# A nanobody against ribosome-binding factor A

The target is ribosome-binding factor A from Spirochaetales.

Target sequence: MGEIRLKKVKSLLREEISSMISKKELKDPRIDPLSRISDISLSKDLKYAVVYISFFGAQAICDLTVEALNHSAGFIQGTLGRRLHLRAIPRLTFKSDRSIERGFEMNELLKGL

Starting nanobody, numbered sequentially along the chain: QVQLVESGGGLVQAGGSLRLSCAASGSISRILYTGWYRQAPGKERELVAAIFILSGTTYYADSVKGRFTISRDNAKNTVYLQMNSLKPEDTAVYYCAARLSGRRSEYWGQGTQVTVSS

Modelled complex:
Amino acid sequence: MGEIRLKKVKSLLREEISSMISKKELKDPRIDPLSRISDISLSKDLKYAVVYISFFGAQAICDLTVEALNHSAGFIQGTLGRRLHLRAIPRLTFKSDRSIERGFEMNELLKGL
Amino acid sequence: QVQLVESGGGLVQAGGSLRLSCAASGSISRILYTGWYRQAPGKERELVAAIFILSGTTYYADSVKGRFTISRDNAKNTVYLQMNSLKPEDTAVYYCAARLSGRRSEYWGQGTQVTVSS
């Protein structure tokens, strides 16, 4: 029961946050519309979420996008509150997904896309 | 599509300076960022500096901070890498690359050789 609700909330957050990024609803020009959410870590009480971001390109550029997303976190949370029918929207923290970096990042960055 | 032409490479003594240029043409209004990469023989290509075109936000690798400066001339659609206090370990082929907003891949120049002798 709790696992199903967590998966549903993660799916809603993923969809809506991804839409804001891809549609350029966030005004900071450092945010790449092709940034991808690779994972969301959601607390069991639904109060906190860590959103992991991956990116086609250099990791350092992804880190700059992540900084911009964190500066926008309050705006993103407020927008989610207006768009999603949830009792509360978790506080958001954005992080670079470094787990992919060790396996594939070197090849992706050097080859380009 | 975007075309990039690098220039400004060459041979310089340690402690010297060079300025690399990356002139962009084509669909330049869509460029999200332009970066300078370098690749030394037997080493992997690394990003050394980048600039986001609209915000002016810059990135520098730790190995070049304080010595290299990336900048842009909007009128000429050219991104520069001013390289000061050059060291032999800066010897590499330098490539500029540009990423267009909404595209997966970067456009690359052909590279320019920088050689720093001691």

All structures and binding outcomes here are predicted from models of the complex, and none is measured.

## CDR3 and the loops around target D32

The R99K variant is predicted to bind the target more avidly than its parent, the starting nanobody. In CDR3, R99 forms a salt bridge with target D32 and a hydrogen bond to the backbone of target F56. Lysine keeps the bridge and gives up the hydrogen bond, while binder Y33 gains packing against target F55. The slimmer side chain may let CDR1 settle closer. This variant becomes the parent.

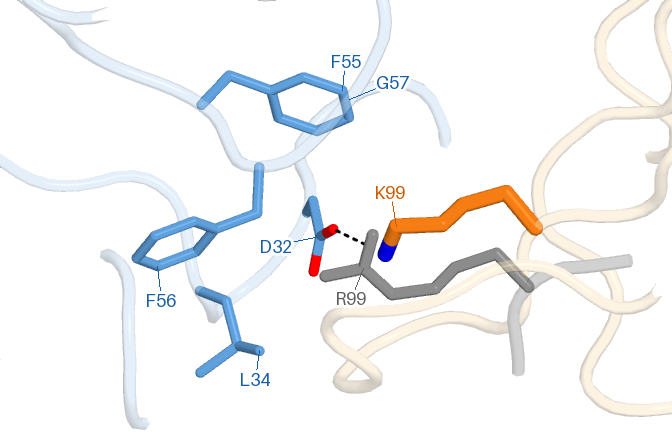
R99K near target D32, F55 and F56, with the old side chain in gray, the new one in orange and target residues in blue. Here and below, any dashes link polar atoms that lie close in one sampled model; some don't hold up in repeat predictions, and the text doesn't count them.

With L32F, L54K, S101K and R104A, predicted binding deteriorates relative to the parent. In CDR1, the larger F32 adds target I31 and F55 to leucine's contacts with target R30 and D32. Binder K101 now rests on target P33, while binder positions 54 and 104 still meet target P29 and F56, respectively. The added packing does not explain the decline, and the parent stays.

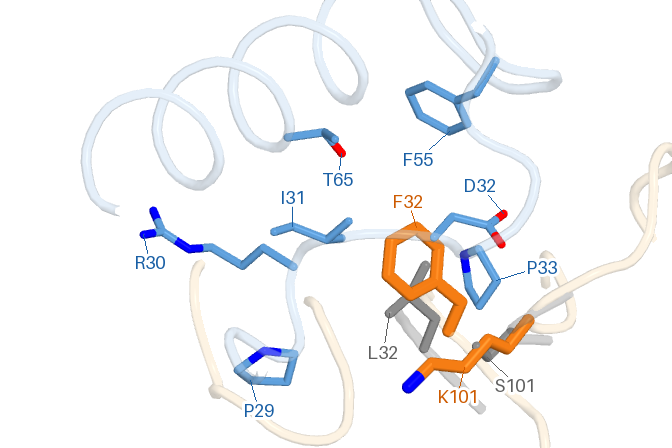
L32F and S101K beside the target loop from P29 to P33 and target F55.

There is reason to expect that F52S, Y59M, S101R and G102L together make binding much weaker. No reliable pose emerges. In the parent's CDR2, F52 lies against target R30, I61 and L64, and Y59 against target A60, while the backbone of binder G102 hydrogen-bonds to target D32. Serine would leave much of the hydrophobic patch uncovered, though any of the four mutations could contribute.

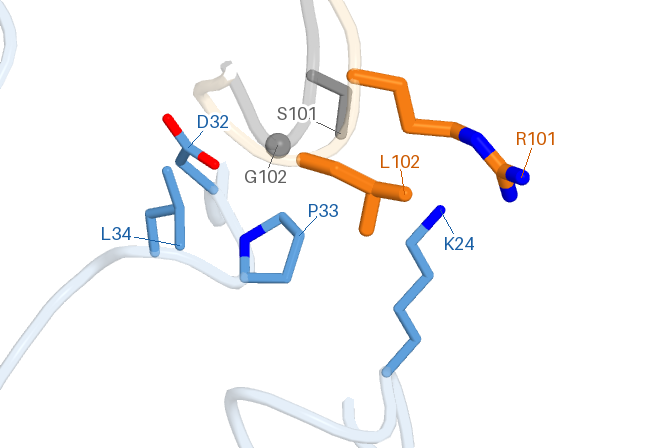
S101R and G102L, laid onto the parent's pose, near target K24, D32, P33 and L34.

For Y33F, Y59N, K99R and R103Q, the predicted call is far worse, and the model cannot place the nanobody with confidence. The set reverses the favorable lysine mutation, removes the hydroxyl from the binder ring that meets target F55 and I61, and takes away the ring covering target A60. Binder R103 only grazes the target, so the other three are likelier causes.

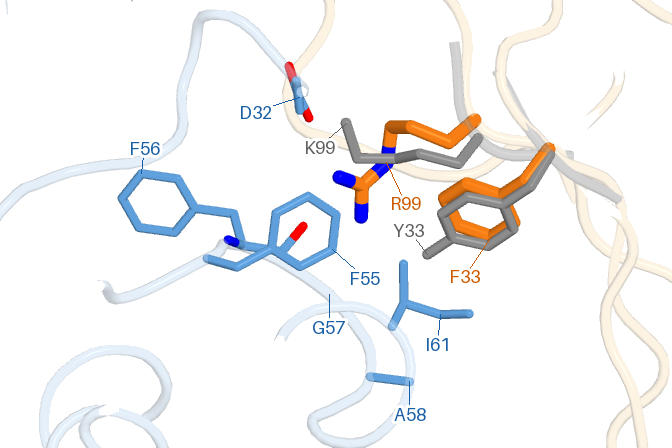
Y33F and K99R, laid onto the parent's pose, with target D32, F55, F56 and I61.

## Binder positions 32 and 102

The variant carrying L32F, S55A, G102D and R104E is expected to bind far less avidly than the parent. Binder E104 gains a salt bridge with target R36, but D102 loses the backbone hydrogen bond to target D32 and brings a like charge into its neighborhood. Binder Y33 also leaves target F55, and binder L54 leaves target P29. A new salt bridge does not guarantee a better interface.

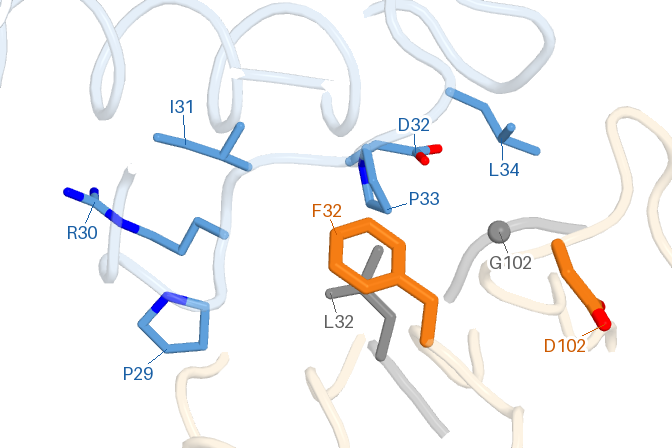
L32F and G102D along the target loop from P29 to L34.

With L32F alone, modeled binding deteriorates sharply. The ring keeps leucine's contacts and adds target I31, while binder R104 ends up near the like-charged target R36. That repulsion may contribute, but the contacts hardly account for so large a drop. In this parent, the extra bulk is unfavorable on its own.

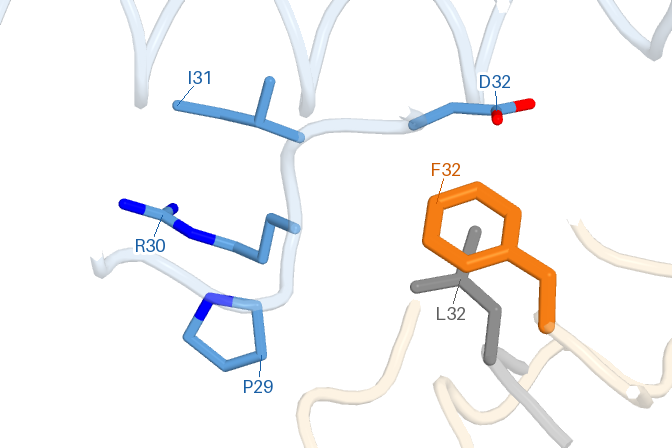
L32F next to target P29, R30, I31 and D32.

G102R is expected to make binding much weaker. The parent's glycine offers its backbone to target D32, whereas the arginine variant has no dependable pose. A positive charge might seem suited to a nearby aspartate, but so long a side chain may crowd the loop or alter its turn.

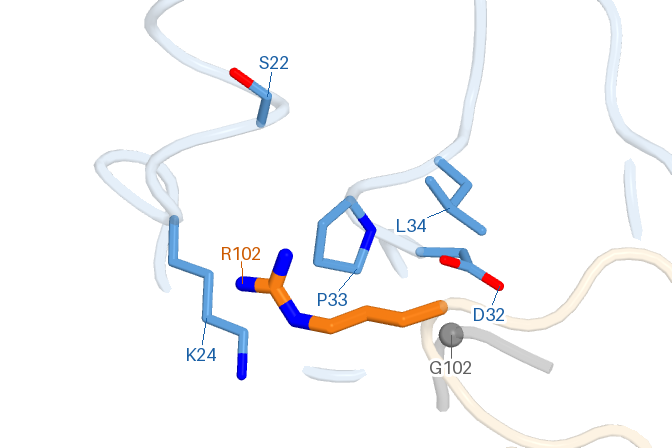
G102R near target K24, D32, P33 and L34.

## CDR2, the target helix and neighboring loops

For L32F, A50L and F52L, the prediction is far worse, with no convincing placement. Binder A50 sits at the edge of target I61, which binder F52 also touches. Enlarging one and reshaping the other may spoil their joint fit, but L32F, already harmful alone, clouds the interpretation.

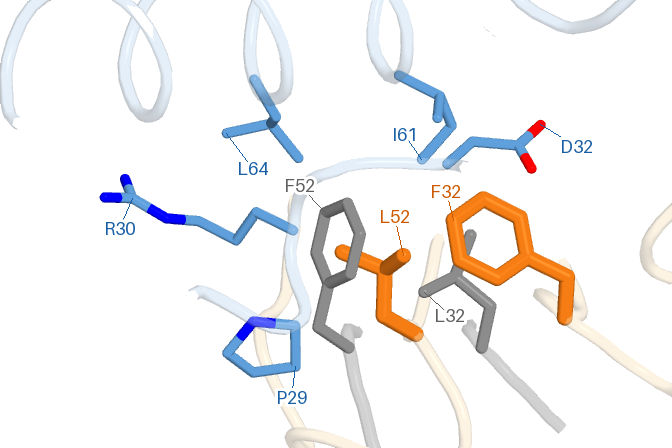
L32F and F52L with target R30, D32, I61 and L64.

The F52G, T57R, Y59G and S101N variant is predicted to bind far less avidly than the parent. Its pose is unresolved. Two glycines strip away the rings that cover target A60, I61 and L64, and arginine replaces a threonine lying against target R30. Lost packing and charge repulsion are both plausible causes.

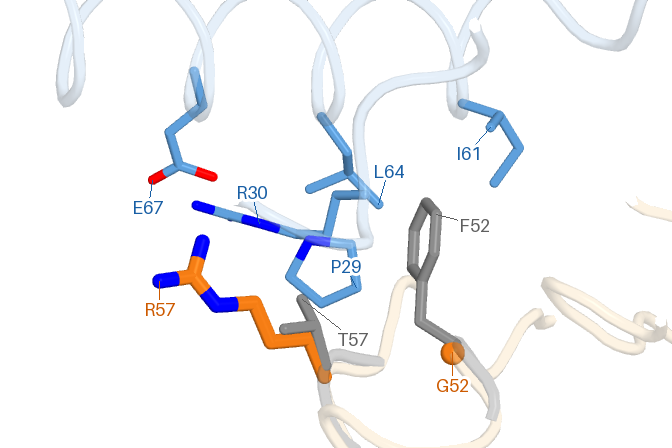
T57R and F52G, laid onto the parent's pose, near target R30, I61 and L64.

With L32R, T57D and R104Y, predicted binding falls steeply. The model settles on no trustworthy arrangement. Binder L32 and T57 both lean on target R30, and these mutations exchange that packing for charges, one of them the same as the target arginine's. Tyrosine also changes the shape presented to target F56, so the cause remains open.

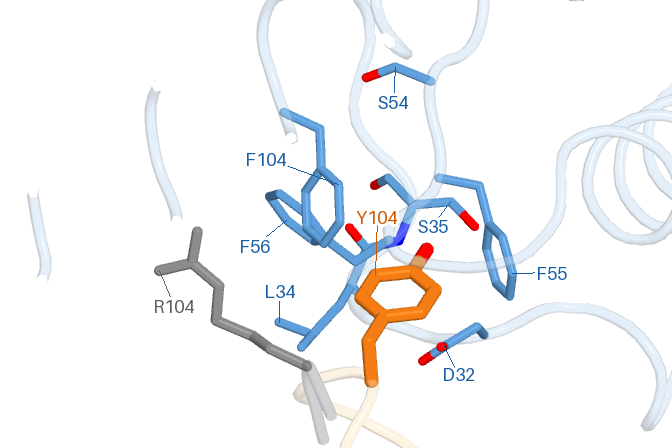
R104Y, laid onto the parent's pose, near target L34, F55 and F56.

There is reason to expect much weaker binding from S55N, T57I and G102I. Again the pose is uncertain. All three add bulk: binder positions 55 and 57 lie by target P29 and R30, and position 102 by target D32. Crowding in CDR3 would fit the G102R result, but the CDR2 mutations may matter too.

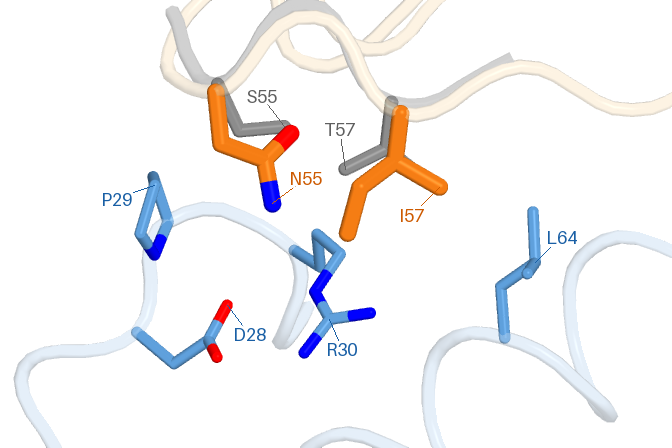
T57I and S55N, laid onto the parent's pose, beside target P29, R30 and L64.

For L32F, F52I and S101R, the predicted call is better. Binder I52 keeps the contacts with target R30, I61 and L64, while F32 now reaches target F55 and I61, and R101 packs on target P33. Binder Y33 gains target A58 and binder S55 gains target P29. These gains come despite K99 losing its salt bridge, framework L47 leaving target I61, and R104 nearing target R36.

Since L32F is unfavorable alone, its effect evidently depends on its companions. The smaller I52 may make room for the ring near target I61, although no variant isolates that pairing. All three mutations pass into the new parent.

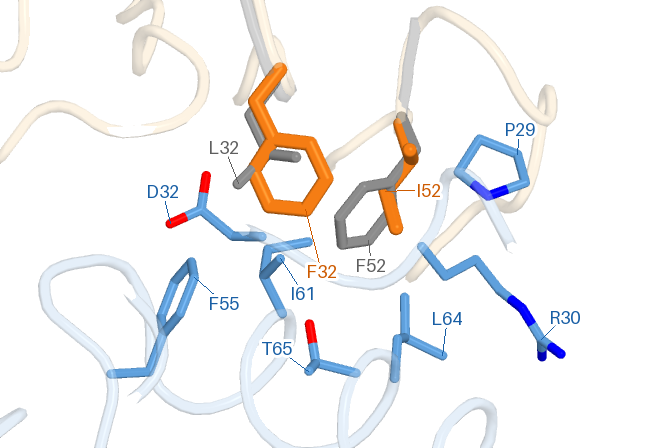
L32F and F52I, with the old binder laid onto the new pose, among target R30, D32, F55, I61 and L64.

The S55A variant is expected to bind more avidly than this parent. Both side chains touch target P29, but alanine drops the hydroxyl and presents a plain methyl group, which probably suits the nonpolar proline ring better. Binder K99 also gains packing against target F56. S55A is carried forward.

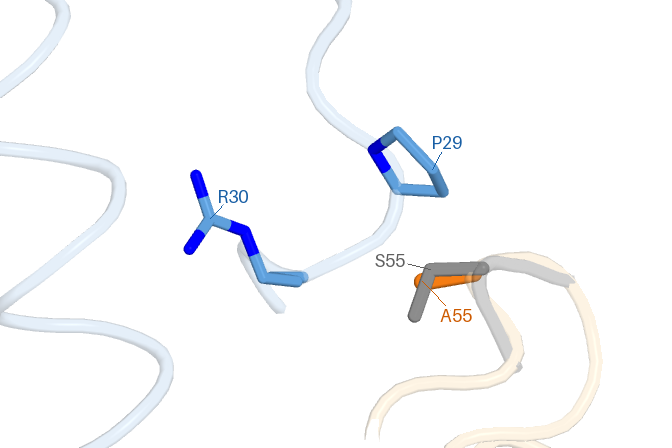
S55A beside target P29 and R30.

## CDR1, CDR3 and the surface around target F55 and F56

With F32R, Y33N, R101Y and R104G, modeled binding deteriorates greatly. No pose is well supported. The parent's two CDR1 rings both pack against target F55 and I61, and Y33 hydrogen-bonds to the backbone of target A58. Polar replacements probably dismantle this hydrophobic cluster, though the CDR3 mutations also alter residues touching target P33 and F56.

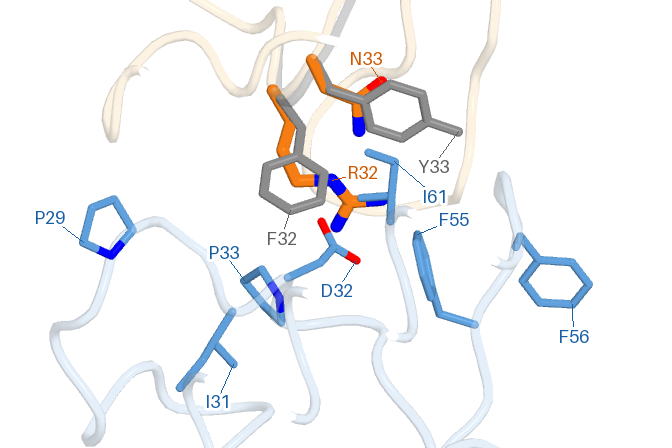
F32R and Y33N, laid onto the parent's pose, near target D32, F55, F56 and I61.

F32Y, G102D, R103Y and R104P are expected to make binding much weaker. Binder Y32 forms hydrogen bonds to target T65 and the backbone of target R30, but no longer packs on target F55. Binder D102 loses glycine's hydrogen bond to target D32, and binder R101 leaves target P33. The new polar contacts apparently fail to repay the losses.

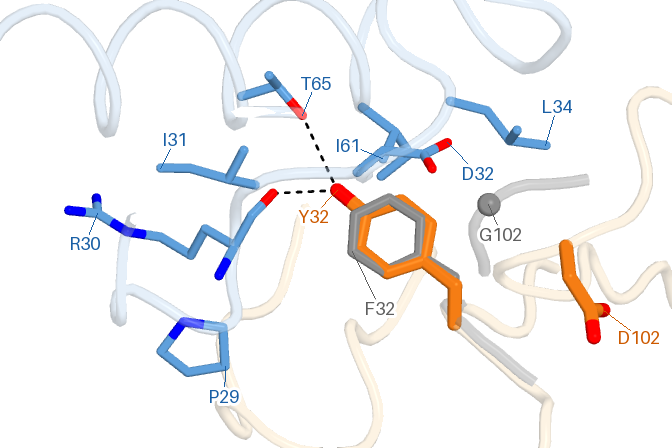
F32Y and G102D, with the old binder laid onto the new pose, near target R30, D32, L34 and T65.

For F32N, Y59L, K99T and L100S, the forecast is far worse, and the nanobody has no credible placement. Asparagine removes the ring wedged among target R30, D32, F55 and I61. Threonine probably lacks the reach to target F56 that lysine has, and the contact with target A60 changes too. The effects cannot be separated.

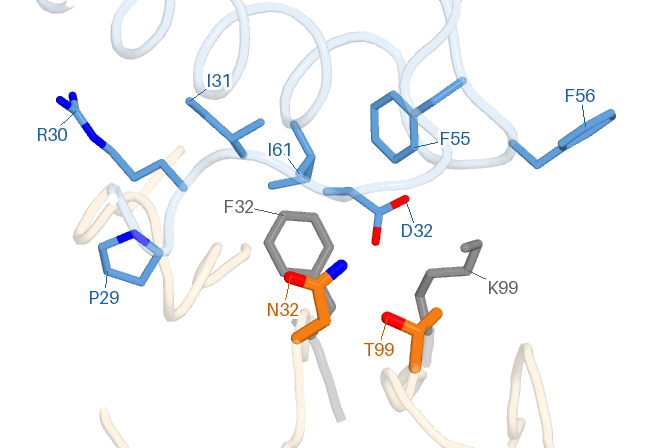
F32N and K99T, laid onto the parent's pose, with target R30, D32, F55, F56 and I61.

The L54R, G102T, R104P and S105G variant is predicted to bind more avidly than the parent. Proline keeps the packing on target F56 while removing a positive charge near target R36, and binder K99 gains target F55. Binder R54 only brushes target P29, and G105 barely reaches target F56. T102 gives up the hydrogen bond to target D32, so that bond is dispensable here. Relief of repulsion is a plausible benefit, but R104P also appears in a much poorer variant and cannot take sole credit. All four mutations enter the parent.

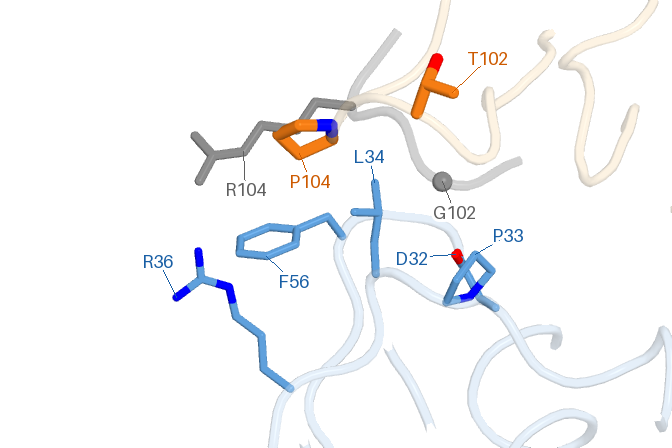
R104P and G102T near target D32, L34, R36 and F56.

With A50R, Y59F and T102M, predicted binding deteriorates markedly. The model finds no secure pose. Arginine puts a long, charged side chain where alanine fits against the hydrophobic target I61, a likely mismatch. Binder position 59 also loses its hydroxyl and position 102 grows beside target L34, so either may contribute. The parent is retained.

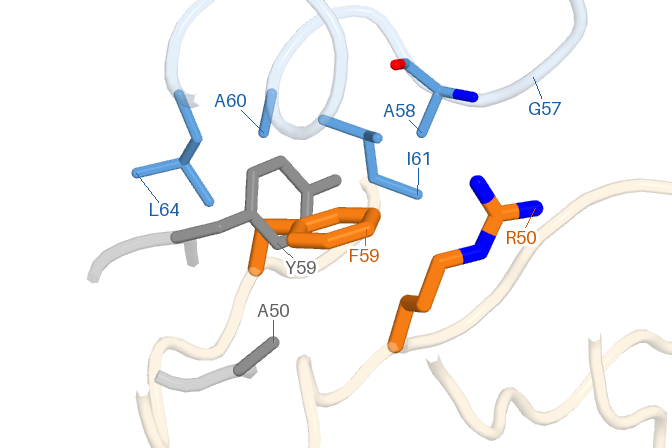
Y59F and A50R near target A58, A60, I61 and L64.

## What this target wants from a binder

The best design carries L32F, F52I, L54R, S55A, R99K, S101R, G102T, R104P and S105G. It has a confidently modeled interface and is predicted to bind far better than the starting nanobody.

Final sequence: QVQLVESGGGLVQAGGSLRLSCAASGSISRIFYTGWYRQAPGKERELVAAIIIRAGTTYYADSVKGRFTISRDNAKNTVYLQMNSLKPEDTAVYYCAAKLRTRPGEYWGQGTQVTVSS

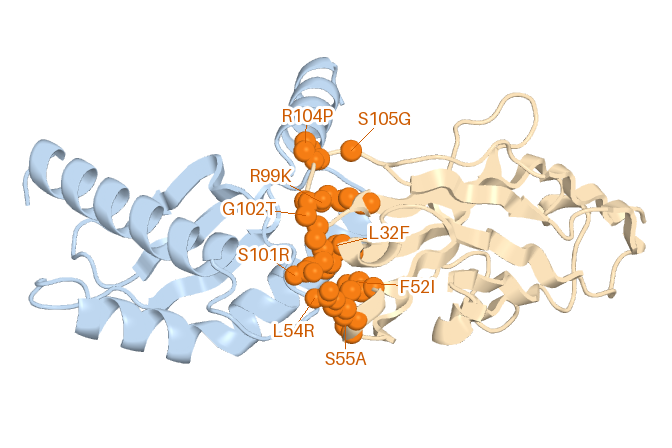
The whole final complex, with the target in pale blue, the binder in pale orange and side chains that differ from the start as orange spheres.

The predictions favor hydrophobic cover for target F55, I61 and L64. Binder F32 and Y33 supply rings against the first two, with Y33 also hydrogen-bonding to the backbone of target A58, while a small A50 and a branched I52 fit against the target helix. Phenylalanine at binder position 32 is favored only in combination, as with I52 and R101. Binder T57 lies against target R30 and L64, and Y59 against target A60. Every variant replacing either fares poorly, though always with other mutations present.

Along the target loops, the models prefer alanine to serine at binder position 55, facing target P29, and lysine to arginine at position 99. In the final complex, that lysine again forms a salt bridge with target D32 and packs on target F55 and F56. Binder R101 rests on target P33 despite nearby target K24, and the uncharged P104 covers target F56.

The predictions discourage long or charged side chains at binder position 102, where only glycine and threonine appear in favored designs. They also discourage, in combined mutations, polar replacements for the CDR1 rings, extra bulk at position 50, and serine or glycine at position 52. An added salt bridge or hydrogen bond is a poor guide here if the surrounding packing is lost.